Target, a rhodanese domain-containing protein from Bacteroidota: MKELFYNNGFISGKIRSFTCGEVLNLCKAGVVLVDIREDYMNTHKAFDLPNVVSLPKSKIEQAIIPLDKKGYYILADASGLHTAPILNILSQMGYENIGGLSGGLVEWEREQMPVIVNPKEKLSGSCMCQIKYRDA

Starting nanobody, numbered sequentially along the chain: EVQLVESGGGLVQPGGSLRLSCAASGFTVNNYIMSWVRQAPGKGLEWVSYILANTDTTNYADSVKGRFTISRDNSKNTLYLQMNSLRAEDTASYYCARLAKYPGETPVWGQGTLVTVSS

Structure prediction before any mutation:
Amino acid sequence: MKELFYNNGFISGKIRSFTCGEVLNLCKAGVVLVDIREDYMNTHKAFDLPNVVSLPKSKIEQAIIPLDKKGYYILADASGLHTAPILNILSQMGYENIGGLSGGLVEWEREQMPVIVNPKEKLSGSCMCQIKYRDA
Amino acid sequence: EVQLVESGGGLVQPGGSLRLSCAASGFTVNNYIMSWVRQAPGKGLEWVSYILANTDTTNYADSVKGRFTISRDNSKNTLYLQMNSLRAEDTASYYCARLAKYPGETPVWGQGTLVTVSS
């Protein structure tokens, strides 16, 4: 994994960035895509990959991160413009193997990469039950 | 209805072994990143291990590496944590979790199972 991750991508500023094709191949190999979009953003579309974690940037800023610091992660947002500050925060917390998806979901769609539409059904049913529990 | 139910906790001596189970219903375990998280008395949550969707790729916290093994049985839709060489510092409530995959989705947690390691 380490060799595969670091033989791909490019450095932009102080962060490693990946093209859509690189992200697709890395995520098929076991790299985890971290979708940092907030719940209130336009979220009717999402990345159709096996290992995706929805972790809004506000949770990362609060250090609510259920991910191992030595794992391999690629952060993605809507357009690629907001991943760098979050990558810097994670790096300061000790996350070692991290990078960003260049161009975000916009570029992902434009490149005809896998997208799932209308994943929001979980909010209407399951979230109401969780409001009564205490677990969130 | 999505539900996670942990079992298998109990009292065990140092150096002993225990296997935790997490039975899932309402979703397919293999389609999500599944995790174990623990909370020692009076302390915050500590991530323990996760297993990736569709693969047997696993990661462990340094504190448990080589002693604990996360696994999944897709035919039973169940997640496991095999804990060997248990130490007093492993005493905690252990929670099974399904990580959120899509925006607006909330992580799903079980109610936890207590593991006490004591002489």

Every structure and every effect on binding described here is computed, not measured.

## Step 1: I33L/Y102A/G104S

In the starting binder, I33 of CDR1 rests against target V32 and N51. In CDR3, Y102 touches target I116 and P119, while the backbones of Y102 and G104 hydrogen-bond to target S54 and D39, respectively. Predicted affinity falls sharply. The variant cannot be placed reliably on the target, so no single mutation can be blamed.

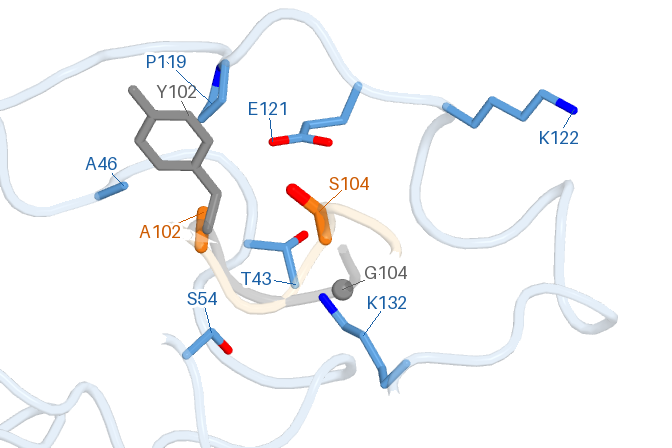
Y102A and G104S near target S54 and P119, with old side chains gray, new ones orange and target residues blue. The close-ups each come from a single predicted structure, whose polar contacts are dashed; only those that persist from model to model count as bonds in the text.

## Step 2: I33M/T106V

Binder I33 touches target V32 and N51, whereas T106 has no lasting contact. The variant ranks worse than the parent sequence. Methionine keeps target V32 but trades N51 for V53, and V106 finds no partner. A flexible, unbranched chain may fit position 33 less well, though T106V could also contribute.

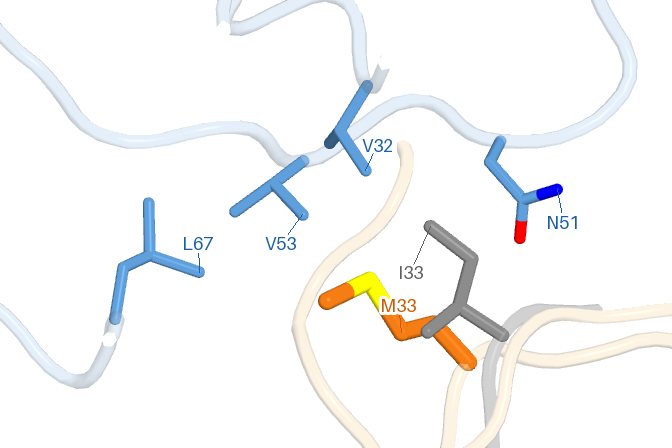
I33M beside target V32, N51 and V53.

## Step 3: P103I/T106H

In CDR3, P103 lies against target T43, and T106 is unengaged. The calculation disfavors the pair. I103 moves to target R37 and D39, H106 reaches target C129, and binder Y50 meets target D68, but the backbone hydrogen bonds of binder Y102 and G104 disappear. Proline's rigidity may hold the loop in shape for those bonds.

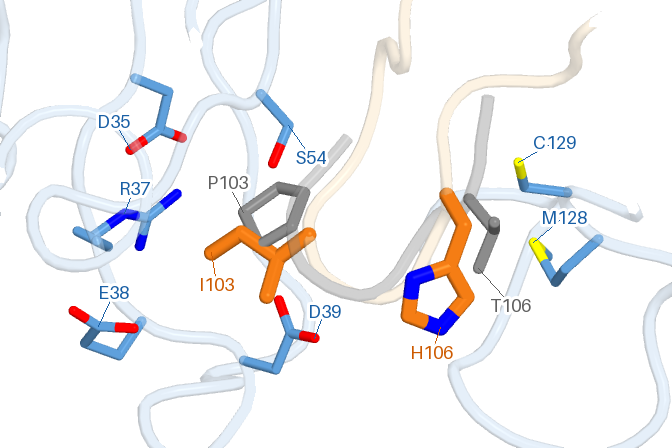
P103I and T106H with target R37, D39 and C129.

## Step 4: P103L/P107M

Two CDR3 prolines are replaced: P103, which contacts target T43, and P107, which has no steady partner. Predicted affinity falls. The binder shifts, setting L103 against target R37 and M107 against target P66, and Y102 loses its bond to target S54. Both replacements of P103 accompany this loss, which supports a loop-shaping role.

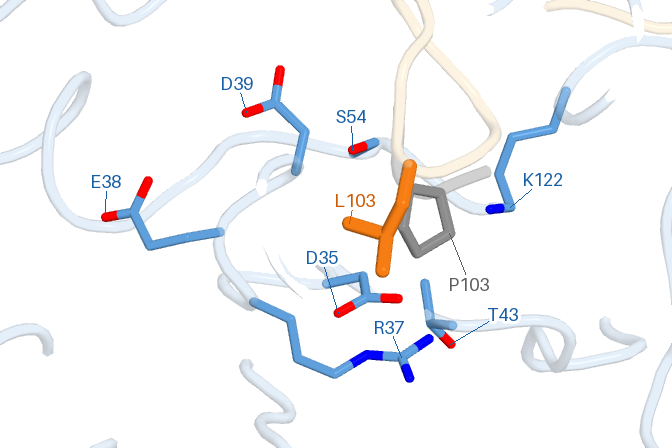
P103L near target R37, T43 and S54.

## Step 5: L99H/Y102F/G104S

In CDR3, L99 sits on target V53 and P66, Y102 engages target S54, I116 and P119, and G104 bonds to target D39. This combination ranks far worse, and no dependable binding mode emerges. A polar histidine on a hydrophobic patch is one possible cause.

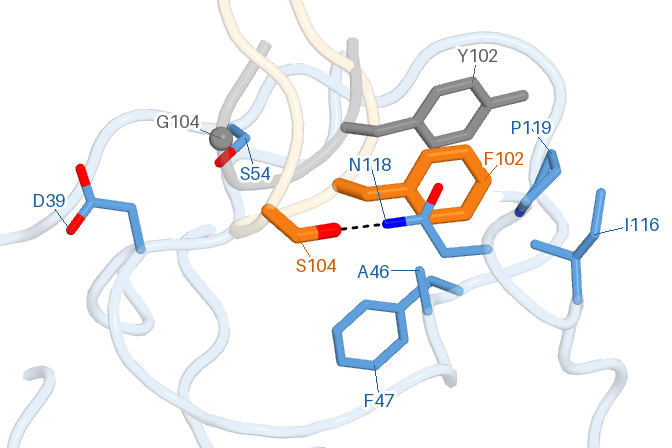
Y102F and G104S with target D39, S54, I116 and P119.

## Step 6: L52H/L99W/T106Y

L52 of CDR2 touches target G30 and N51, L99 covers target V53 and P66, and T106 lacks a stable contact. The result is strongly disfavored by the calculation. The complex is too uncertain to interpret, although tryptophan may be too bulky for the space that L99 fills.

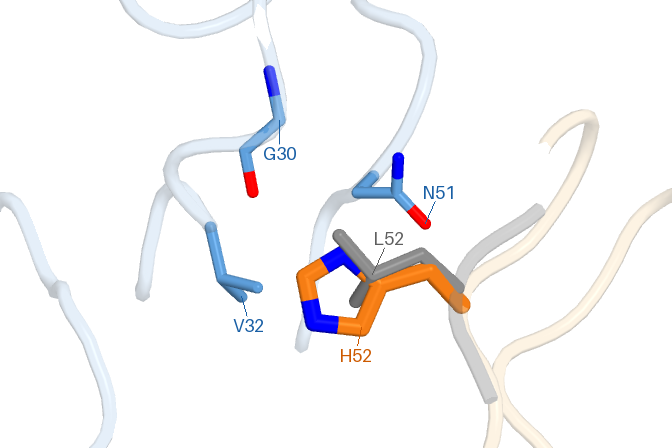
L52H beside target G30, V32 and N51.

## Step 7: A100Q/Y102H/G104F

Binder A100 pairs backbone to backbone with target S54. Y102 also bonds to that serine and touches target I116 and P119, while G104 bonds to target D39. Predicted affinity is essentially unchanged, and the parent sequence stays.

In a shifted pose, Q100 keeps the backbone pairing and leans on target S54. H102 meets target A46 and I116, and F104 meets target H44 and N118, but neither keeps its hydrogen bond. The new packing may offset the lost bonds.

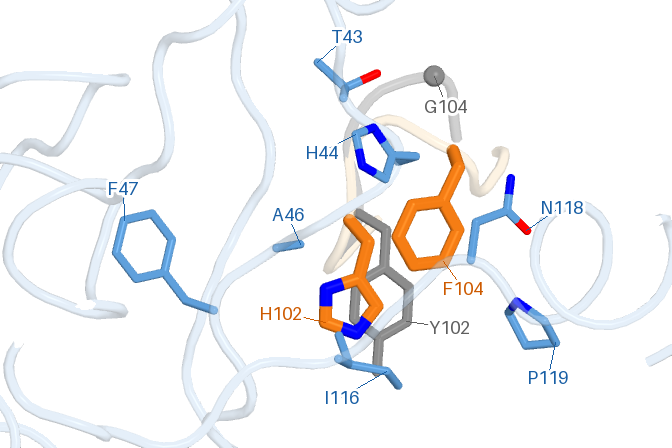
Y102H and G104F among target H44, A46, I116 and N118.

## Step 8: Y102F/E105Q/P107T

Binder Y102 contacts target S54, I116 and P119, E105 grazes target K122 and L123, and P107 has no regular partner. Predicted affinity rises, and this variant becomes the parent sequence.

F102 gives up the hydrogen bond but nestles among target A46, I116, P119 and E121. Q105 and T107 make only glancing contacts. The binder repositions, so that K101 leaves target V52, S35 and V37 meet target P66, and S35 hydrogen-bonds to that proline's backbone. This new seating may explain the gain. Y102F, also present in step 5, cannot be credited alone.

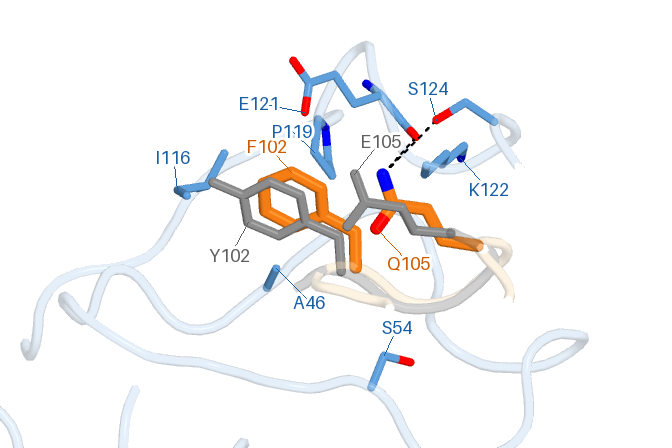
Y102F and E105Q with target A46, I116, P119 and E121.

## Step 9: Y32N/G104L

In the new parent sequence, Y32 of CDR1 lies against target E121 and hydrogen-bonds to it, while G104 still bonds to target D39. The pair ranks far worse. N32 loses contact, and L104 touches target D39 and T43 without the backbone bond. The pose changes, pulling binder S35 and V37 off target P66. New contacts, including a salt bridge from binder R98 to target E121, apparently cannot compensate.

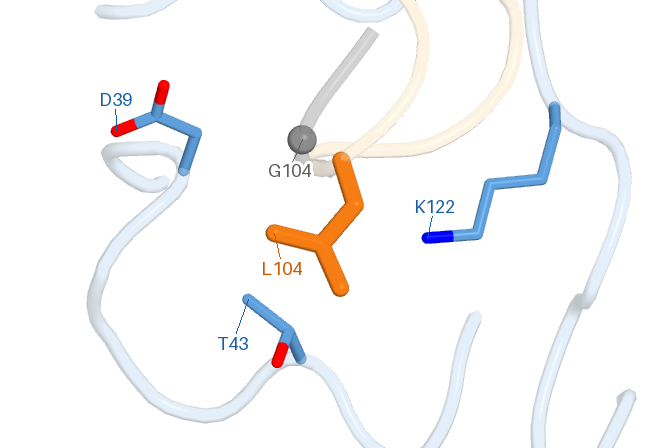
G104L near target D39 and T43.

## Step 10: N54Y/V108N

N54 of CDR2 only brushes target P50, and V108 of CDR3 rests on target G125. The calculation favors this variant, so both mutations are carried forward. Y54 now lies against target P50, while N108 has no steady contact. Aromatic rings pack well on proline, a plausible source of the gain, though neither mutation is tested alone.

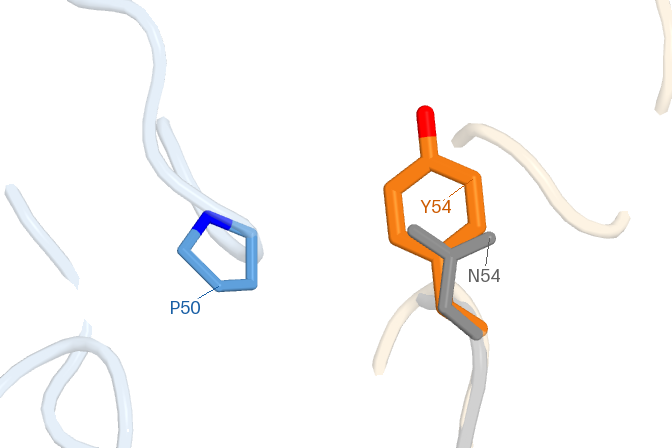
N54Y beside target P50.

## Step 11: G26R/I33L

In CDR1, G26 makes no lasting contact, and I33 touches target V32 and N51. The variant ranks better and becomes the parent sequence. R26 remains unengaged, while L33 keeps target V32 and exchanges N51 for L67. That more hydrophobic neighbor probably suits leucine, although an indirect effect of R26 is possible. I33L also appears in step 1, so a poor combination need not condemn each of its members.

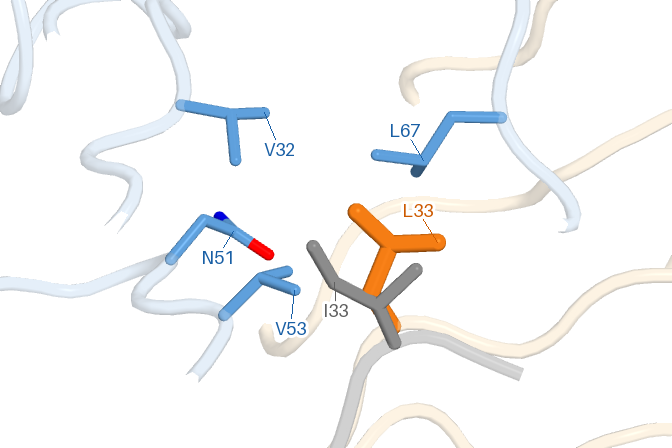
I33L with target V32, N51 and L67.

## Step 12: A53N/F102E

The backbone of binder A53 bonds to target N51, and F102 sits among target A46, I116 and P119. Predicted affinity drops steeply, with no trustworthy pose to inspect. Placing a carboxylate on this nonpolar patch is probably costly, and A53N may add to the penalty.

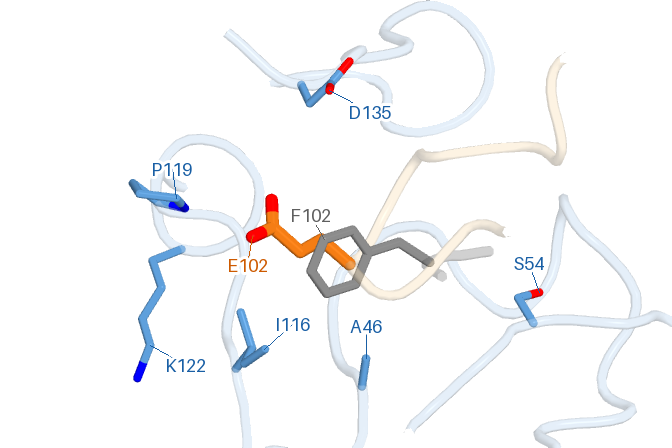
F102E near target A46, I116 and P119.

## Step 13: Y32L/A100V/F102M

Binder Y32 has no steady contact in the current parent sequence, A100 pairs with the backbone of target S54, and F102 covers target A46, I116 and P119. The calculation strongly disfavors the trio and settles on no clear pose. Branched valine might crowd the backbone pairing, or methionine might substitute poorly for a flat ring.

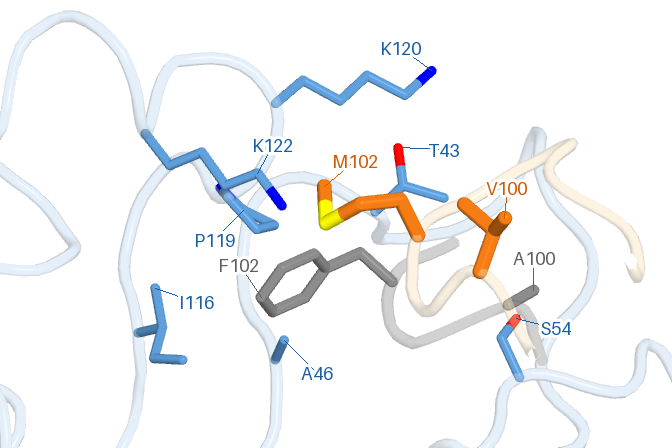
F102M and A100V, laid onto the parent sequence's pose, near target A46, S54, I116 and P119.

## Step 14: L33I/F102Y/Q105L

Two binder residues revert: L33, which touches target V32 and L67, and F102, which touches target A46, I116 and P119. Q105 has no persistent contact. This variant ranks worse. The pose shifts, I33 swaps target L67 for N51, and L105 stays unengaged. Y102 keeps its packing, adds target E121 and regains the bond to target S54. Losing target L67 may outweigh these gains, but the contacts do not settle the cause.

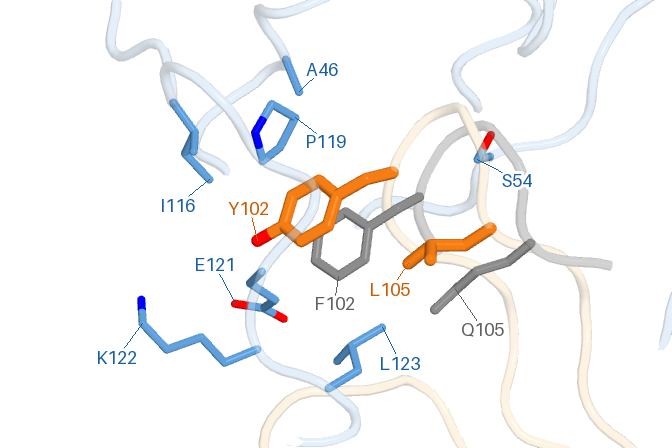
F102Y and Q105L with target S54, I116, P119 and E121.

## Step 15: G104M/T107D

Binder G104 bonds through its backbone to target D39, and T107 skims target P66. Predicted affinity falls a long way. M104 touches target D39 without that bond, and D107 merely grazes target K59 and I131. As the binder moves, L33 loses target L67 and S35 loses target P66. As in step 9, the damage seems to spread well beyond the mutated positions.

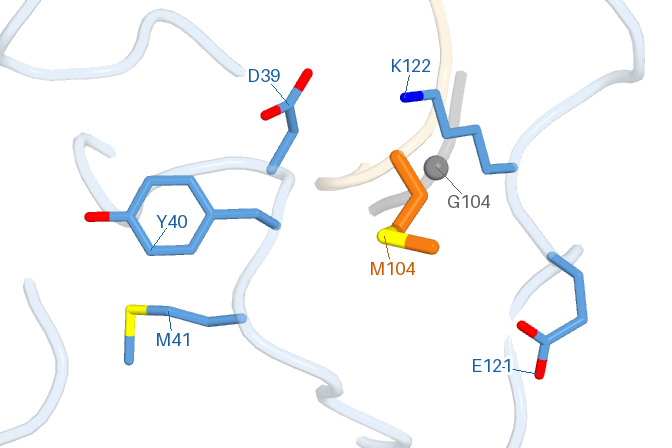
G104M near target D39, with the old binder laid onto the new pose.

## Final design

The best design comes from step 11. It carries G26R/I33L/N54Y/Y102F/E105Q/P107T/V108N, ranks far better than the start and has a confidently predicted interface.

Final sequence: EVQLVESGGGLVQPGGSLRLSCAASRFTVNNYLMSWVRQAPGKGLEWVSYILAYTDTTNYADSVKGRFTISRDNSKNTLYLQMNSLRAEDTASYYCARLAKFPGQTTNWGQGTLVTVSS

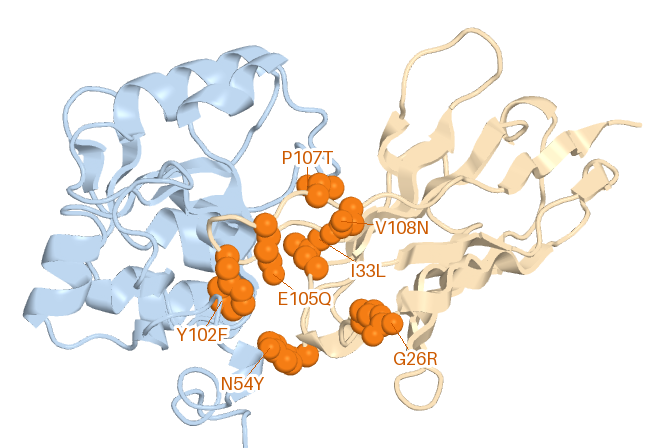
The final complex, with the target pale blue, the binder pale orange and side chains that differ from the start as orange spheres.

The predictions favor a binder that covers the hydrophobic surface formed by target V32, V53, I64, P66 and L67. Leucines at binder positions 33 and 99 suit it, supported by framework V37, L45, W47 and W109, while the small S35 bonds to the backbone of target P66. Nearby, binder N59 hydrogen-bonds to target D68, and D62 forms a salt bridge with target K70, though neither is varied here.

They also favor aromatic rings at binder positions 54, against target P50, and 102, against target A46, I116 and P119. The small residues A53, A100 and G104 supply backbone hydrogen bonds to target N51, S54 and D39, and P103 probably shapes CDR3.

The calculation disfavors variants that replace binder P103, remove the ring at 102, or put histidine or tryptophan at 99. Glycine is the safest choice at 104, where only the variant carrying phenylalanine holds level. All of these preferences are inferred from combined mutations, so each may depend on its context.